Nanobody Variants Against Proteasome Assembly Chaperone 3

The target is proteasome assembly chaperone 3 from Geotrichum candidum.

Target sequence: MSAIKVLKYQVPGTSEIYCHLTVPDFGALPPTTKRRGTIVLHLTNLVQGDACPMGSVVYSVPTGKPKDPVVQTYIFNQEATIEFAARVAQVLTKRLELPVIVSASVYGDALGTTAEIAGILRFVQKSLEASE

Starting nanobody, numbered sequentially along the chain: DVQLQESGGGSVQAGGSLTLSCTASGLSGYDFDTGWYRQAPGKERELIATIADDGKTSYKDSVQGRFIITRDNTGDNTKSTVTLQMNRLKPEDTAVYYCNTLDLDTFEVTWGQGTRVTVSS

Predicted complex (target, then binder):
């Protein structure tokens, strides 16, 4: 059973980011069973009440290889948002060792900041812990 | 514990150059993103440049072509130095400059204390 989690997150001096996360249910798995399922994350900094485009969409999977730990497919490549979407997907996939889909319509000069990415990553991590 | 130290701030005439350094110590590996930010008086802190763990860089439009971010990991893997070379400085570049790091293994962010840059007309 999947869980839906939502966060509004803002680094001071940047745009507020709305995060919509769907997580797999890991709850009944024995400790020796590999986690399965795909993390789905949508990110936007657009104002609510407008039609919200998906932005770029990245599918990112772990390879199990130390030198090339992640492989990505750009399902939908929008120049303004692809770098942010791909970076979030890459870091999540590497850390979680699970497939990740990221849709991001995050625009502006604050894109790709270490602090914005950190907040999104902690939100996902906390959400995974809560679904157990 | 990751610790950051900024250095290289000071005063310079318009058109001049400065190099800022951000030295991170206590690192657990090489997987870090680093960002440079600035805060002018009465303004919000803003991101101006980043360098990812794989060396990819990004710049705010107002500094593109004038500022250069680089990373040097010489020595052991517990230290990293990121520099910001600032060229053709303008009075509007006057601010306190901060660096931060994101640890890609722990998701922890560390901030430096800041270094002041003043550019006179």
């Amino acid at each position: 059973m999947s869980a839906i989690k939502v966060l509004k997150y803002q680094v001071p001096g940047t745009s507020e980011i709305y995060c919509h996360l769907t997580v797999p249910d890991f709850g009944a798995l024995p400790p020796t069973t590999k986690r399965r399922g795909t993390i789905v994350l949508h990110l936007t900094n657009l104002v609510q009440g407008d039609a919200c485009p998906m932005g770029s969409v990245v599918y990112s999977v772990p390879t199990g290889k130390p030198k090339d730990p992640v492989v990505q497919t750009y399902i939908f490549n929008q120049e303004a948002t692809i770098e942010f979407a791909a970076r979030v997907a890459q870091v999540l996939t590497k850390r979680l060792e699970l497939p990740v889909i990221v849709s991001a319509s995050v625009y502006g000069d604050a894109l790709g900041t270490t602090a914005e990415i950190a907040g999104i990553l902690r939100f996902v991590q906390k959400s995974l812990e809560a679904s157990e | 514990d990751v610790q950051l130290q900024e250095s290289g701030g000071g005063s310079v005439q318009a058109g001049g150059s400065l190099t800022l350094s951000c030295t991170a110590s206590g690192l657990s590996g090489y997987d870090f993103d680093t960002g440079w930010y600035r805060q002018a008086p009465g303004k919000e802190r803003e991101l101006i440049a980043t360098i990812a763990d794989d060396g990819k860089t990004s710049y705010k439009d107002s500094v593109q072509g004038r500022f250069i971010i680089t990373r040097d990991n010489t020595g052991d893997n517990t230290k990293s130095t990121v520099t910001l070379q600032m060229n053709r400085l303008k009075p509007e570049d006057t601010a306190v400059y901060y660096c931060n790091t994101l640890d890609l293994d722990t998701f922890e962010v560390t901030w430096g204390q800041g270094t002041r840059v003043t550019v006179s007309s």

All structures and binding effects described here are computed predictions rather than measurements.

Problem. The binder's D105, in CDR3, makes a backbone hydrogen bond to target R95. Would the D105→K variant be a stronger or a weaker candidate for binding?

Solution. Neither; it is predicted to be equivalent. K105 keeps the bond, and the charge reversal probably matters little because this contact uses the backbone.

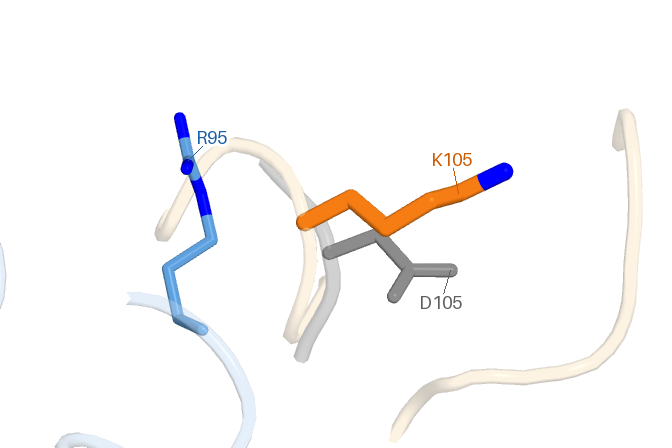
D105→K beside target R95, with the old side chain gray, the new one orange and the target's residues blue. Only one of the repeated predictions is pictured each time, with dashes for its possible hydrogen bonds; the text follows the consensus of the predictions, so the two can differ.

Problem. In CDR3, L104 packs against target V91. I'm deciding whether to order L104→V. Does it bind better or worse than the best design so far?

Solution. Worse; predicted binding drops. The variant cannot be placed reliably on the target, but the shorter, β-branched valine may struggle to reach V91.

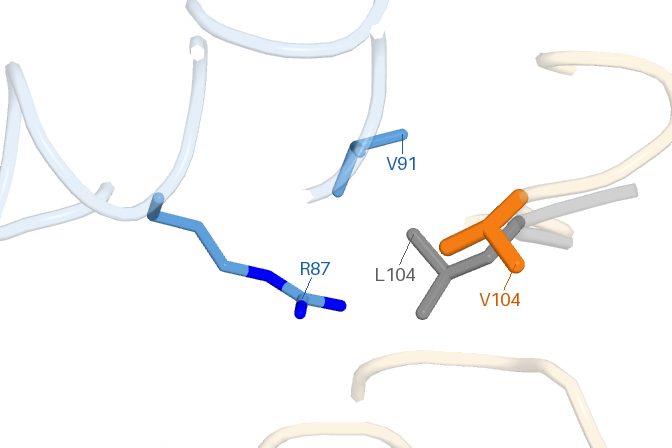
L104→V with target R87 and V91.

Problem. D31, in CDR1, forms a salt bridge with target K94. If D31→E went into the binder, would the complex be more or less stable?

Solution. About equally stable, by prediction, though the binding geometry is uncertain. Glutamate preserves the negative charge, but whether the bridge survives is unknown, so D31 stays.

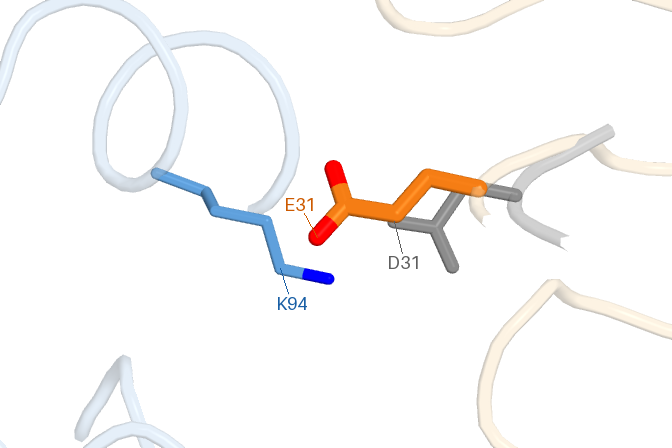
D31→E with target K94.

Problem. A52, in CDR2, only grazes target R87. Could you tell me whether A52→S binds more tightly or more loosely than the best design so far?

Solution. Neither; it is expected to bind about as well. Serine, also small, makes the same glancing contact. Elsewhere, binder F107 gains packing against target V91 but loses its backbone hydrogen bond to target R122. A52 is retained.

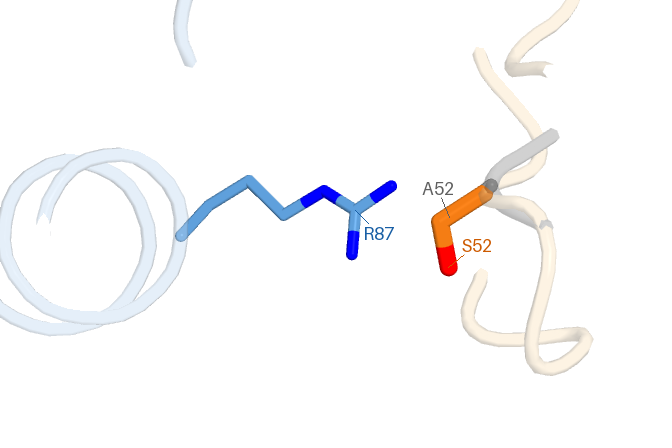
A52→S with target R87.

Problem. S58, in CDR2, has no consistent contact with the target. What does S58→V do to binding?

Solution. It enhances predicted binding. Valine packs against L111 in a target loop, probably offering a better nonpolar partner than serine does. The replacement is carried forward.

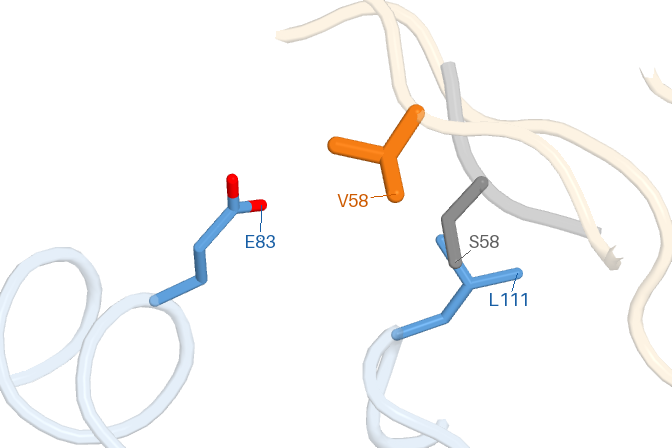
S58→V with target E83 and L111.

Problem. D53, in CDR2, forms salt bridges with target R87 and K94. If we introduced D53→R, should we expect the binder to improve?

Solution. No, expect a large decline. No dependable model of the complex emerges. The likely cause is that a bulky positive residue facing two positive partners turns attraction into repulsion. D53 stays.

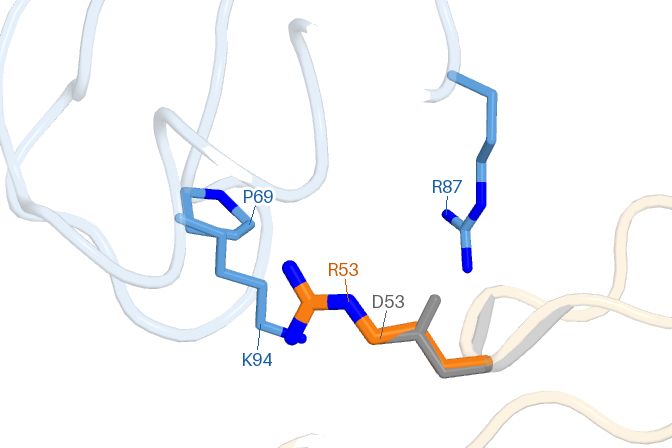
D53→R laid onto the earlier design's pose, with target P69, R87 and K94.

Problem. Binder D105 contacts target R95 through a backbone hydrogen bond. Would D105→Y make a stronger or a weaker candidate?

Solution. Stronger, the prediction suggests. Y105 keeps the bond and also packs against R95, whose long side chain plausibly suits an aromatic ring. The gain comes even though binder Y37 loses its hydrogen bonds to target T114 and binder D53 loses its bridge to target K94. Y105 joins V58 in the best design so far.

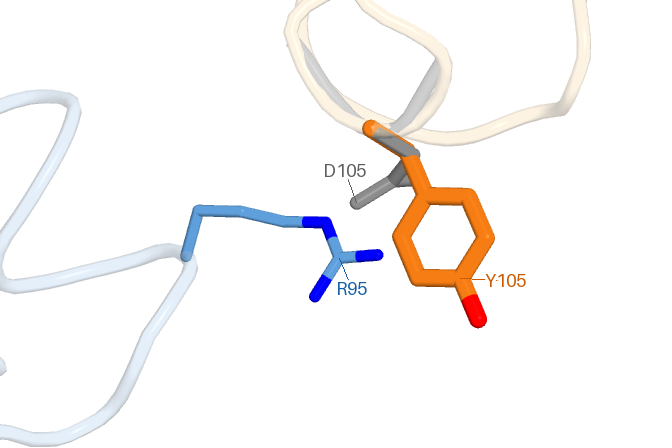
D105→Y with target R95.

Problem. Binder V58 now rests against target A110 and L111. Before I order V58→P, does it bind better or worse than the best design so far?

Solution. Neither; predicted binding is about the same. Proline still packs against L111, although the A110 contact goes, as does a hydrogen bond from binder E44 to the backbone of target G13. A compact nonpolar side chain seems sufficient here. V58 remains.

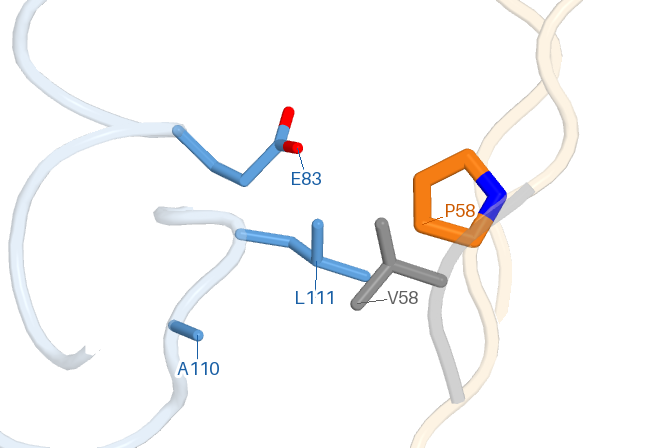
V58→P with target E83, A110 and L111.

Problem. F107, in CDR3, packs among target V91, R95, L121, R122 and Q125 and makes a backbone hydrogen bond to R122. With F107→W, would the complex be more or less stable?

Solution. Much less stable, as modelled. The variant has no trustworthy bound arrangement. Phenylalanine is already closely surrounded by helical residues, so the larger indole probably does not fit. F107 stays.

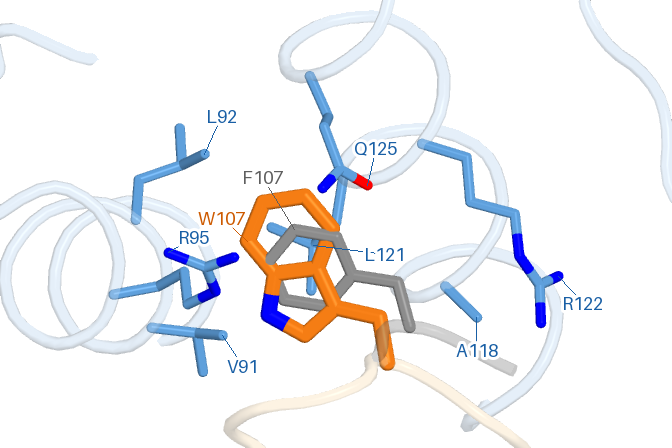
F107→W with target V91, L92, R95, A118, L121, R122 and Q125.

Problem. V109, in CDR3, just brushes target A118 and R122. Does V109→E bind more tightly or more loosely than the best design so far?

Solution. More loosely, according to the prediction. Glutamate forms a salt bridge with R122, but binder F107 loses its backbone hydrogen bond to that residue. The bridge may not repay this loss and the cost of drawing a charge out of water. V109 is kept.

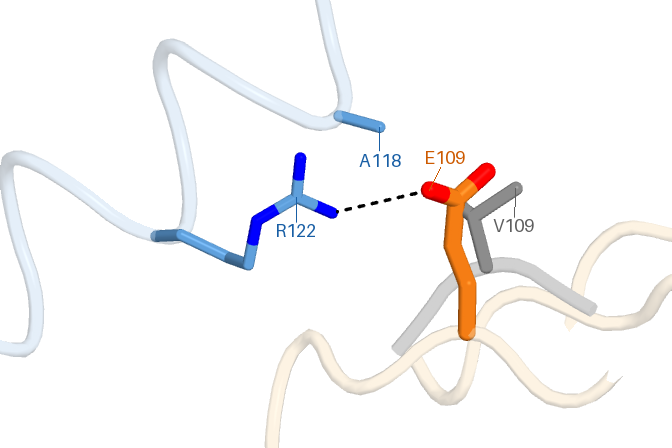
V109→E with target A118 and R122.

Problem. Binder Y105 packs against target R95 and makes a backbone hydrogen bond to it. What does Y105→S do to binding?

Solution. It impairs predicted binding. Serine keeps the bond but gives up the packing, which supports the inference that the ring is useful. Binder Y37 regains hydrogen bonds to target T114 and packs against T113, while binder E44 loses its bond to target G13. Y105 is retained.

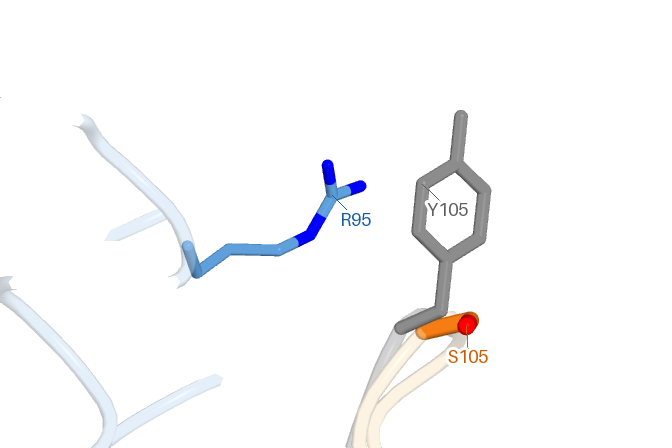
Y105→S with target R95.

Problem. Binder V109 makes only light contact with target A118 and R122. Should we expect V109→K to improve the design?

Solution. No, expect a decline. Lysine packs against A118 and the binder's D53 recovers its bridge to target K94, but the hydrogen bonds from binder E44 to target G13 and from binder F107 to target R122 disappear. With both charges faring worse, this position seems to prefer a nonpolar residue. V109 stays.

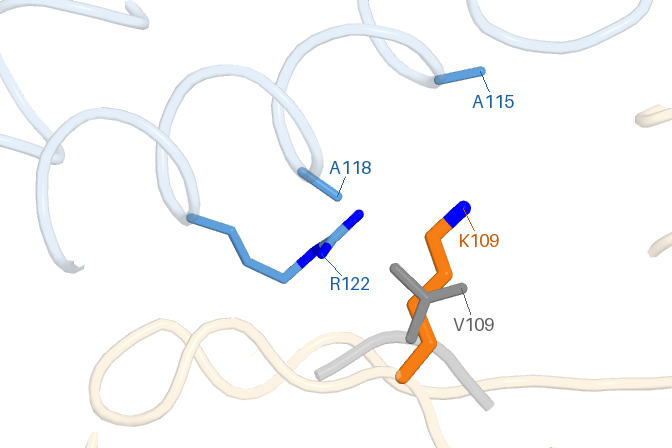
V109→K with target A115, A118 and R122.

Problem. D33, in CDR1, forms a salt bridge with target R87. Would D33→P be a stronger or a weaker candidate?

Solution. Far weaker, by prediction, and with no reliable placement on the target. Proline removes the charge and constrains the backbone; either change could be responsible. D33 is kept.

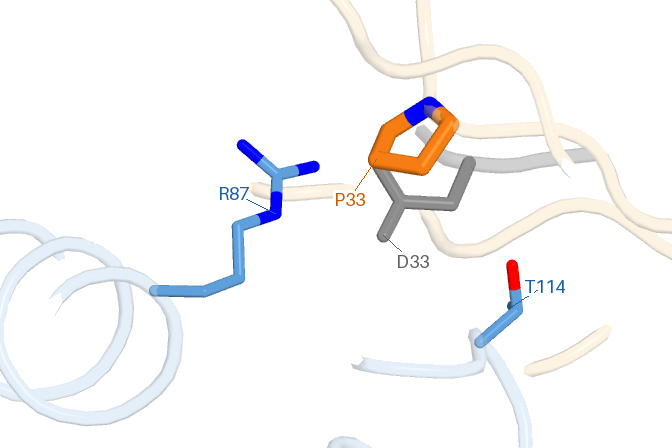
D33→P with target R87 and T114.

Problem. Binder V109 sits at the edge of contact with target A118 and R122. If I order V109→L, will it bind better or worse than the best design so far?

Solution. Much better; predicted binding improves greatly. Leucine packs against target T114, A115 and A118, apparently reaching a surface that valine misses without bringing a charge. Binder Y37 also gains hydrogen bonds to target T114 and E116 and packs against E116. Meanwhile, binder L47 and V58 leave target L111, and binder E44 loses its bond to target G13, so a shift across the interface may contribute. L109 is carried forward.

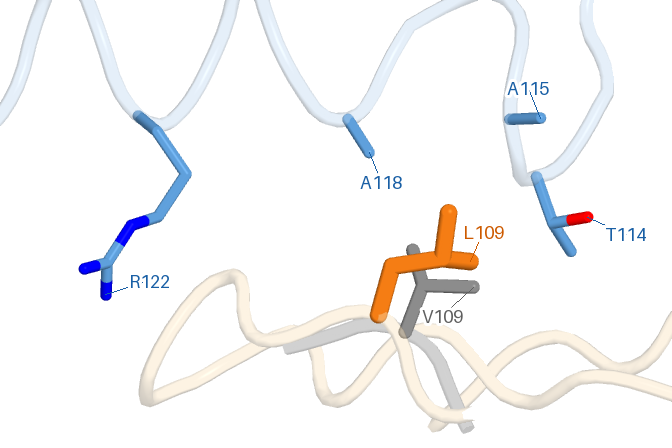
V109→L with target T114, A115, A118 and R122.

Problem. Binder Y105 meets target R95 through packing and a backbone hydrogen bond. If Y105→F went in, would the complex be more or less stable?

Solution. About equally stable, as computed. Phenylalanine preserves both contacts, suggesting that the ring matters and the hydroxyl adds little. Y105 stays.

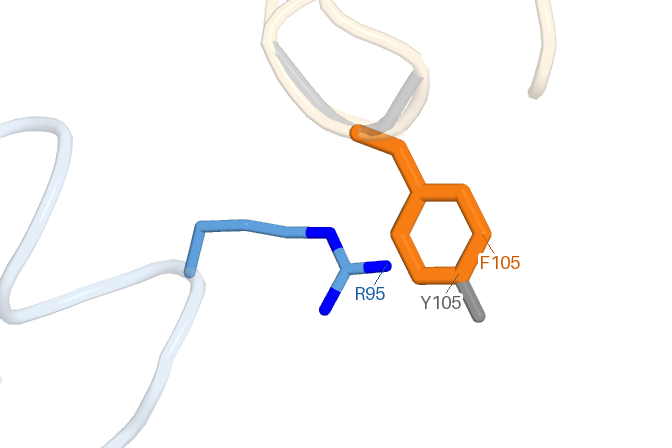
Y105→F with target R95.

The best design overall is S58→V/D105→Y/V109→L. It is predicted to bind far better than the starting nanobody, with a confidently modelled interface.

Final sequence: DVQLQESGGGSVQAGGSLTLSCTASGLSGYDFDTGWYRQAPGKERELIATIADDGKTVYKDSVQGRFIITRDNTGDNTKSTVTLQMNRLKPEDTAVYYCNTLDLYTFELTWGQGTRVTVSS

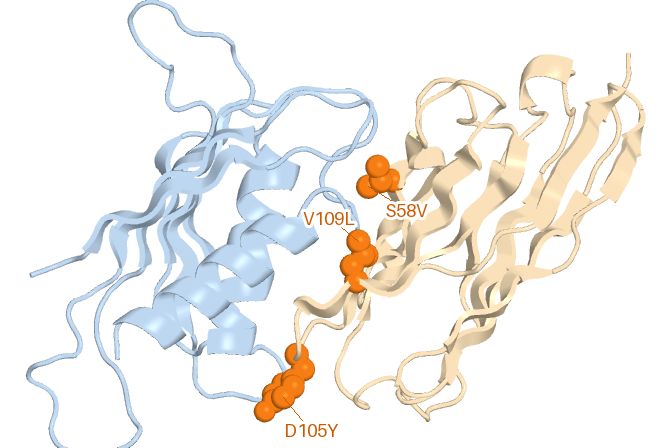
The whole final complex, with the target pale blue, the binder pale orange and side chains that differ from the start as orange spheres.

Against this target, the predictions favor nonpolar packing by CDR3. The binder does best with phenylalanine at 107, nestled between the target's helices, leucine at 104 against V91, tyrosine or phenylalanine at 105 against R95, and leucine at 109 against T114, A115 and A118. In CDR2, valine or proline at 58 suits the target loop around A110 and L111.

They also favor keeping binder D33 and D53 opposite target R87, and an acidic residue at 31 near target K94, though glutamate there is less certain. Binder Y37, K56, K60, N100 and L102 contribute further modelled contacts, but no variant tests them. The replacements to avoid are tryptophan at 107, arginine at 53 and proline at 33, all with large predicted losses, followed by valine at 104, serine in place of the ring at 105, and either charge at 109, even one that makes a salt bridge.